An arginine on one of the target's helices offers a binder two kinds of contact: a long stem to lean against and a charged tip that donates hydrogen bonds. The target is a bacterial four-helix bundle protein, and the binder is a 94-residue minibinder.

Target sequence: MKNFRTYQLAISFNREAAKLKLPAYLKDQLQRAAASIALNLAEGAGRFGRKDQRRFFNIALASLRECQAVLDLHSVENSPLKELADTLGAHLYKLMQAC

Starting binder: DDDRVFEVRKRIIKEDKKGFVRVKVEIEDKGDDKSRLDLLGNLVAALAKIIRNEFPDSKIEEYEFDEKKRKATLVLNVKKDDVEDIFELFKLLE

In silico complex, binder last:
């Protein structure tokens, strides 16, 4: 259950990101990148071998950075979604370091 | 909730005396575009993987994805003690 909080954060981030009103191309980019976080987190958590797990967690983190770039282009203020992204990032980094 | 992305319905449909229950989860997308429908599919796939990793006694007995209704339906057989955690994961989609 070590990963449970990180799963919760990833799913919550996807839900909140889906609420954002964006031009269609940014919306598609954000939603696909956000889903990639959850998919790669889940894939990494199920893998044998720490190097293999770290690879998938690193992809999840890179996908989060893509989400953050979209949020920077869209948001001009502190938003709960940006804070959620930061929290998720800290948890993903911690998982990656533990590999 | 007025701003829900997905509507989630969860219920126990059968309990047995061996500490397992059969549960049904339905997730309906409230959007109207392909991007959102793809998101639903990807998130359900992620949740299914999470459940297999974290609840190894659980089994996904049925899965249906209805694109016209924009709805995913899962039937799971899970330990009674795990129901709350599993439902909480799906509730996060609301």
């Amino acid at each position: 259950m070590k990963n449970f909080r990180t799963y919760q954060l990833a799913i919550s981030f996807n839900r909140e990101a889906a609420k954002l009103k964006l031009p269609a191309y940014l919306k598609d980019q954000l939603q696909r990148a956000a889903a990639s976080i959850a998919l790669n987190l889940a894939e990494g958590a199920g893998r044998f071998g720490r190097k293999d797990q770290r690879r998938f967690f690193n992809i999840a983190l890179a996908s989060l950075r893509e989400c953050q770039a979209v949020l920077d282009l869209h948001s001009v203020e502190n938003s709960p979604l940006k804070e959620l992204a930061d929290t998720l990032g800290a948890h993903l980094y911690k998982l990656m370091q533990a590999c | 909730d007025d701003d829900r992305v997905f509507e989630v319905r969860k219920r126990i449909i059968k309990e047995d005396k061996k500490g397992f229950v059969r549960v049904k989860v339905e997730i309906e997308d409230k959007g109207d575009d392909k991007s959102r429908l793809d998101l639903l599919g990807n998130l359900v796939a992620a949740l299914a993987k999470i459940i297999r990793n974290e609840f190894p006694d659980s089994k996904i007995e049925e899965y249906e994805f209805d694109e016209k209704k924009r709805k995913a339906t899962l039937v799971l057989n899970v330990k009674k003690d795990d129901v709350e955690d599993i439902f909480e994961l799906f509730k996060l989609l609301e």

All structures here are computed, and each verdict comes from a prediction about the interface rather than from a measured affinity.

That arginine is the target's Arg15, and it hydrogen-bonds to the backbone near the binder's C-terminus. The binder's first helix lies across the target's Tyr7, Ile11, Asn14 and the stretch from Gln31 to Glu43, while its second helix meets Phe4, Gln8 and Ile11. Each design below changes the parent, meaning the best binder so far.

The first design combines Leu39Asn with Leu92Ala and is predicted to be neutral. On the binder's first helix, Leu39 rests against the target's Gln31, whereas asparagine hydrogen-bonds to the target's Asn14. On the second helix, Ala92 keeps the leucine's contacts with the target's Gln8, Ile11 and Arg15. Elsewhere, binder Phe6 gains contact with Arg15, and binder Asp3 loses its salt bridge to the target's Lys19. The gains and losses may cancel, and the parent stays.

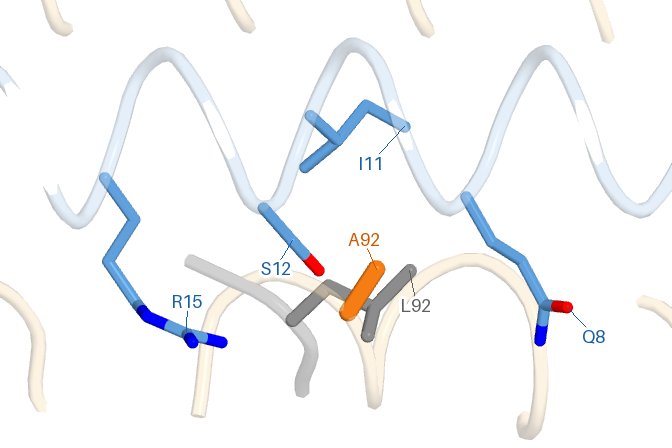
Leu92Ala, with the old side chain in gray, the new one in orange, and the target's Gln8, Ile11, Ser12 and Arg15 in blue. Throughout, dashed lines are the polar contacts of just the one model drawn; the description keeps to bonds found in a majority of the models.

Asn42Ile leaves the ranking essentially unchanged. Both side chains, on the binder's first helix, sit against the target's Ala35 and Leu39. Isoleucine looks like a natural match for these nonpolar neighbors, but it finds no new partner, and the binder's Asp3 salt bridge again disappears. The change is not kept.

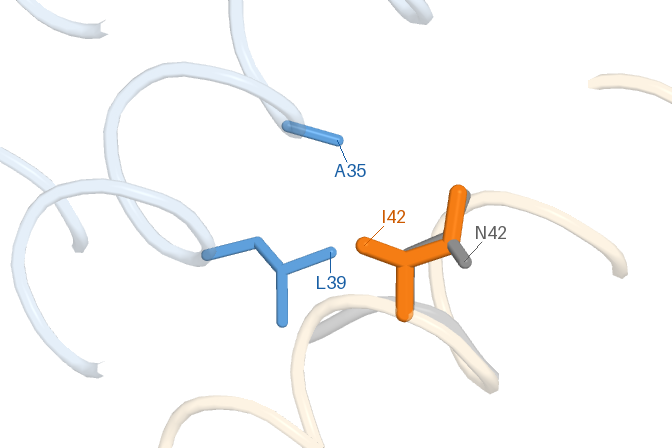
Asn42Ile beside the target's Ala35 and Leu39.

With Leu93Tyr, the modelled interface deteriorates sharply. Leu93, at the end of the binder's second helix, lies against the target's Ile11, a pairing of two aliphatic side chains. The tyrosine variant cannot be placed reliably on the target, so its contacts are unknown. A rigid ring with a polar tip may simply not fit there, and leucine stays.

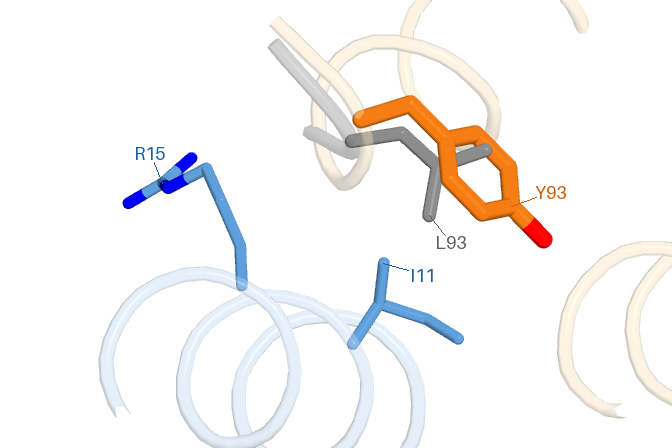
Leu93Tyr laid onto the parent's pose, near the target's Ile11 and Arg15.

Ser35Ala together with Ala46Leu is computed to be strongly unfavorable. In the parent's first helix, Ser35 hydrogen-bonds to the target's Gln31, and Ala46 nestles against the target's Ala38 and Leu39. The variant has no trustworthy bound arrangement. Losing the hydroxyl could be responsible, as could forcing leucine between closely spaced helices, and both changes are dropped.

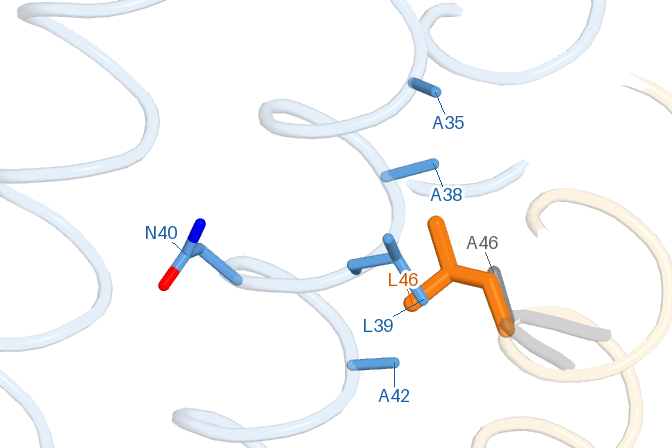
Ala46Leu laid onto the parent's pose, among the target's Ala35, Ala38, Leu39, Asn40 and Ala42.

Val5Pro is predicted to be beneficial. In the binder's N-terminal loop, valine lies against the target's Arg15, Ala18 and Lys19, while proline only grazes Arg15, so local packing does not explain the gain. Other contacts shift, however. Binder Asp2 now touches the target's Lys19 and forms a salt bridge with its Lys21, and binder Ser35 adds a backbone hydrogen bond to Gln31. Binder Arg36 no longer sits near the like charge of the target's Lys27, although binder Asp33 loses its salt bridge to that lysine and binder Leu39 leaves Gln31. The benefit may come from this wider resettling, and the design becomes the parent.

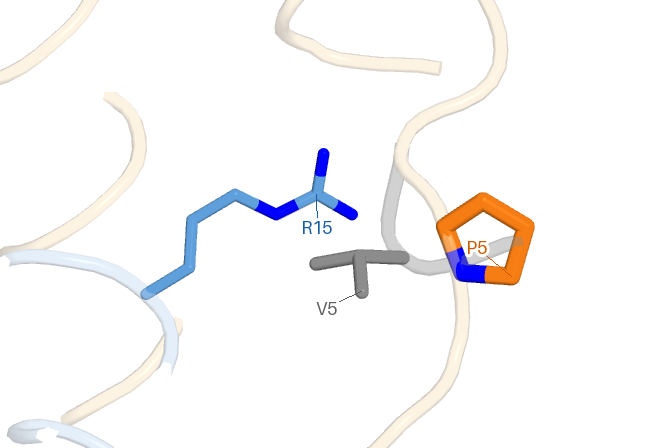
Val5Pro near the target's Arg15, with the old binder laid onto the new pose.

Lys49Ile ranks far worse than this new parent. Lys49, on the binder's first helix, lies along the target's Leu39, Ala42 and Glu43 and forms a salt bridge with the glutamate. Isoleucine is nonpolar like the lysine's stem but lacks its reach and charge, which may be why the prediction no longer settles on a bound position. Lysine is retained.

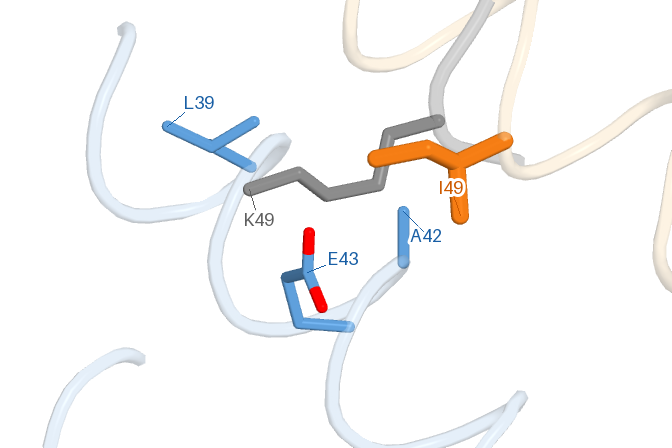
Lys49Ile by the target's Leu39, Ala42 and Glu43.

Leu89Lys is predicted to be severely deleterious. From the binder's second helix, Leu89 touches the target's Met1 and Phe4. With lysine there, the placement of the binder becomes uncertain, plausibly because a charge is costly to bury against a methionine and an aromatic ring. The parent is unchanged.

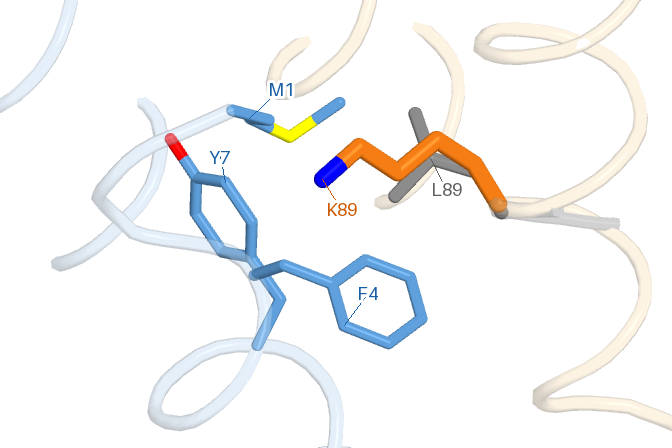
Leu89Lys laid onto the parent's pose, next to the target's Met1, Phe4 and Tyr7.

The next design pairs Asp3Asn with Lys49Ile, and the modelled interface deteriorates badly. Each change removes a charge used in a salt bridge, from binder Asp3 to the target's Lys19 and from binder Lys49 to the target's Glu43. No dependable complex emerges, and neither change is kept. Since Lys49Ile alone already does this much damage, the result says little about Asn3.

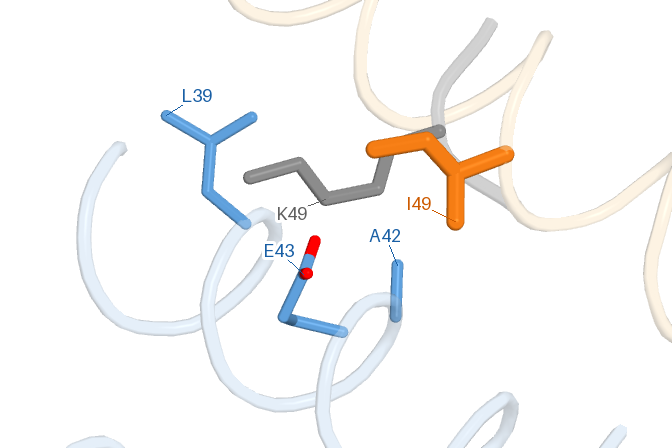
Lys49Ile, from the design that also carries Asp3Asn, with the target's Leu39, Ala42 and Glu43.

Ile50Ala is computed to be highly unfavorable. Ile50 projects from the binder's first helix to touch both Tyr7 and Ala42 of the target. Alanine's methyl group is probably too short to span them, and the variant lacks a credible docked position. Isoleucine stays.

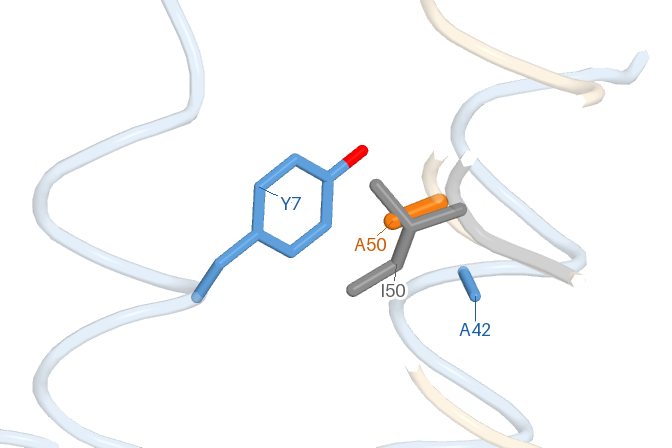
Ile50Ala laid onto the parent's pose, with the target's Tyr7 and Ala42.

Leu92Ala, now on its own, ranks much worse. In this parent, Leu92 touches the target's Phe4 as well as Gln8 and Ile11, and its backbone hydrogen-bonds to Arg15. With alanine, the binding geometry is unresolved and the change is discarded. The first design tolerated it, but that design also carried Leu39Asn, and its parent's leucine did not reach Phe4. The side chain may matter more in the present arrangement.

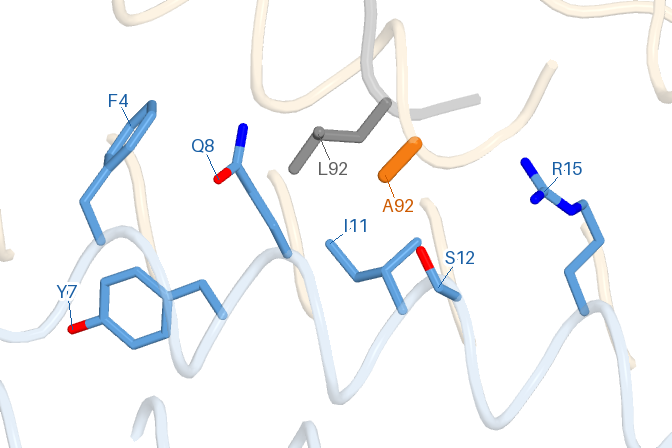
Leu92Ala facing the target's Phe4, Tyr7, Gln8, Ile11, Ser12 and Arg15.

Ser35Lys combined with Leu92Arg is predicted to be very deleterious. Binder Ser35 normally hydrogen-bonds to the target's Gln31, and binder Leu92 covers a largely nonpolar patch. Both become long, positive side chains, one in the region of the target's Lys27 and the other near its Arg15. Crowding or repulsion at either site could explain why the binder cannot be positioned with confidence. Neither change is carried forward.

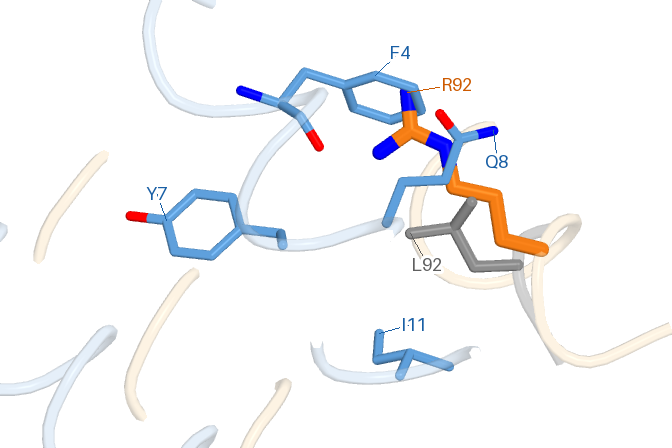
Leu92Arg laid onto the parent's pose, beside the target's Phe4, Tyr7, Gln8 and Ile11.

A design with Asp38Asn and Leu92Pro also ranks far below the parent. Binder residue 38 only brushes the target's Gln31 in either form. Pro92 keeps the contacts with the target's Gln8 and Ile11 and the backbone hydrogen bond to Arg15, but loses Phe4, and the binder's Asp3 salt bridge goes too. Proline may also strain the helix, since it has no backbone NH to donate. The two changes' effects cannot be separated, and both are set aside.

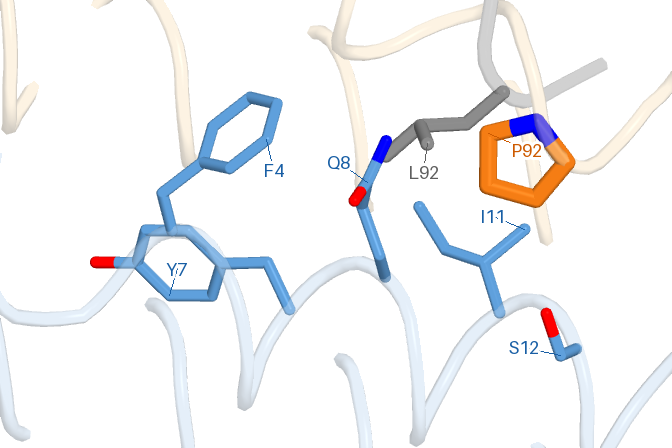
Leu92Pro with the target's Phe4, Tyr7, Gln8, Ile11 and Ser12.

With Arg36Thr and Leu43Val, the modelled interface improves. Both sit on the binder's first helix. Arg36 has no consistent partner in the parent, whereas threonine hydrogen-bonds to the target's Gln31, with the backbone taking part too. Leu43 touches the target's Ile11, Asn14 and Arg15, and the smaller valine keeps only Asn14. Binder Pro5 now settles against Arg15, Ala18 and Lys19, while binder Asp2 loses its lysine contacts and Ser35 its backbone bond. Shorter side chains may let the surfaces fit more closely, though neither change can be credited alone. This design becomes the parent.

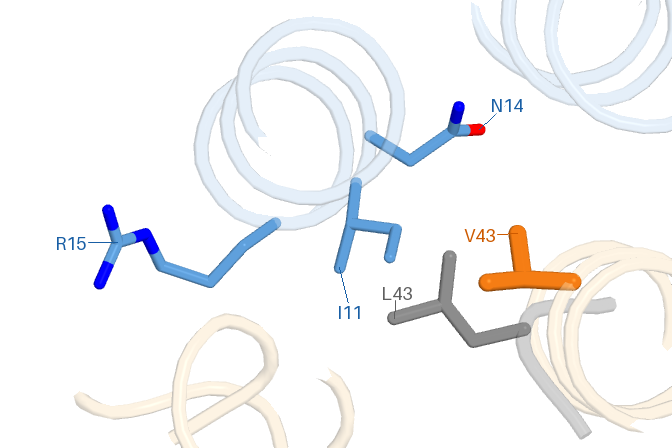
Leu43Val near the target's Ile11, Asn14 and Arg15.

Pro5Gly with Glu94Asp is predicted to be neutral. Glycine gives up the proline's packing and only skims the target's Ala18 and Lys19. At the binder's C-terminus, Asp94 loses the backbone hydrogen bond that Glu94 makes to the target's Arg15. Binder Arg4 may compensate, as it now lies against the target's Lys19 and Lys21 and hydrogen-bonds to the Lys19 backbone. The parent stands.

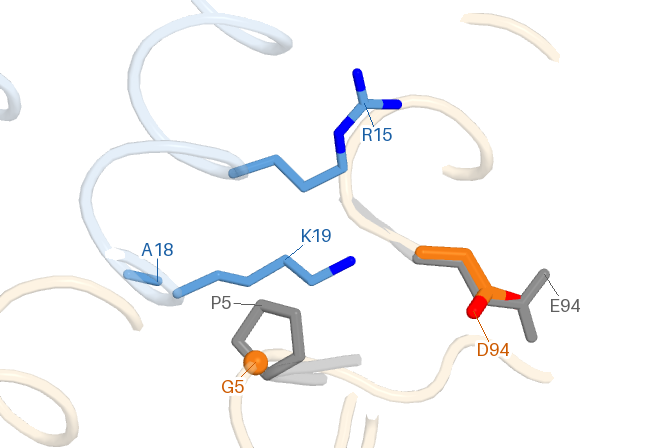
Pro5Gly and Glu94Asp, with the target's Arg15, Ala18 and Lys19.

Leu92Ala on this parent makes no appreciable difference to the ranking and is not adopted. Alanine loses the target's Gln8 but keeps Ile11 and the backbone hydrogen bond to Arg15. As in the starting binder, the leucine here does not reach the target's Phe4, which fits the idea that shortening it is costly mainly when it does.

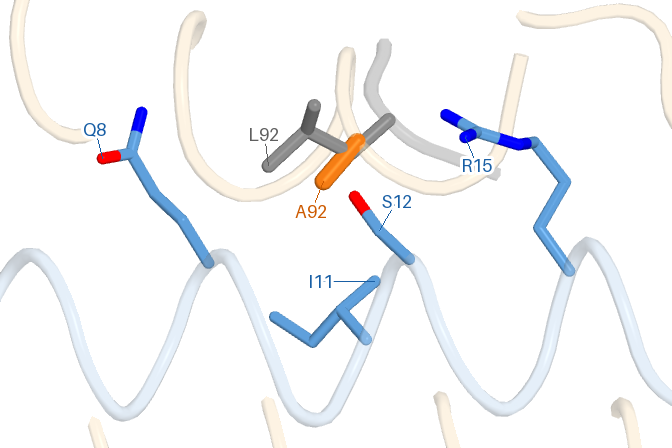
Leu92Ala opposite the target's Gln8, Ile11, Ser12 and Arg15.

Leu93Tyr, applied to the same parent, is computed to be strongly unfavorable. Leucine still rests on the target's Ile11, and tyrosine again leaves the complex poorly defined. The same result in different backgrounds suggests that this spot has little room for the ring.

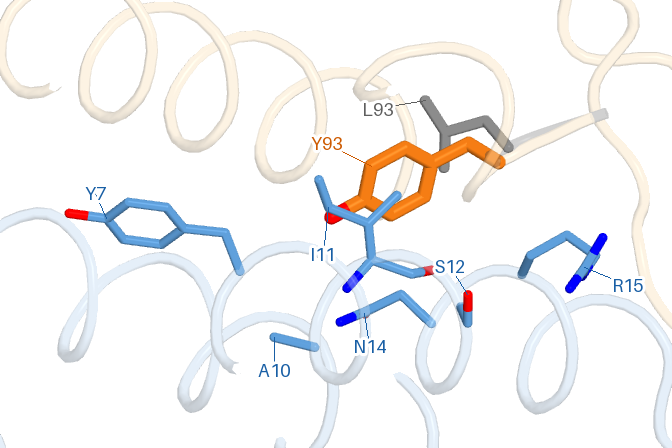
Leu93Tyr laid onto the parent's pose, among the target's Tyr7, Ala10, Ile11, Ser12, Asn14 and Arg15.

The best design overall carries Val5Pro, Arg36Thr and Leu43Val. It ranks far better than the starting binder, and its interface is predicted with confidence.

Final binder: DDDRPFEVRKRIIKEDKKGFVRVKVEIEDKGDDKSTLDLLGNVVAALAKIIRNEFPDSKIEEYEFDEKKRKATLVLNVKKDDVEDIFELFKLLE

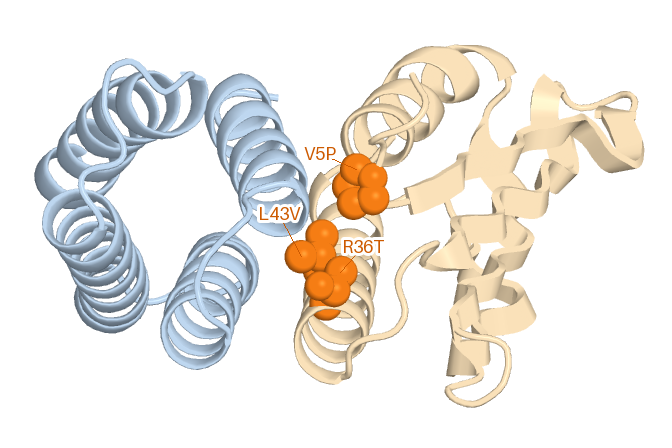
The final complex, with the target in pale blue, the binder in pale orange, and the side chains that differ from the start as orange spheres.

The predictions favor a binder that covers the target's Phe4, Tyr7, Ile11 and Ala42 with well-fitted aliphatic side chains: isoleucine at binder position 50 and leucine at 89 and 93. They disfavor alanine at 50, lysine at 89 and tyrosine at 93. Leucine is the safest choice at 92, where tolerance of alanine depends on the background and the paired designs with arginine or proline fare badly.

Around that core, the predictions favor lysine over isoleucine at binder position 49, opposite the target's Glu43, and proline over valine at 5, near its Arg15. Evidence from paired changes also supports small hydroxyl side chains at 35 and 36 for the target's Gln31, valine at 43 by its Asn14, and alanine at 46 against its Ala38 and Leu39. Extra hydrophobicity at binder position 42 brings no predicted gain, so matching each spot's size and charge appears to matter more than adding nonpolar surface.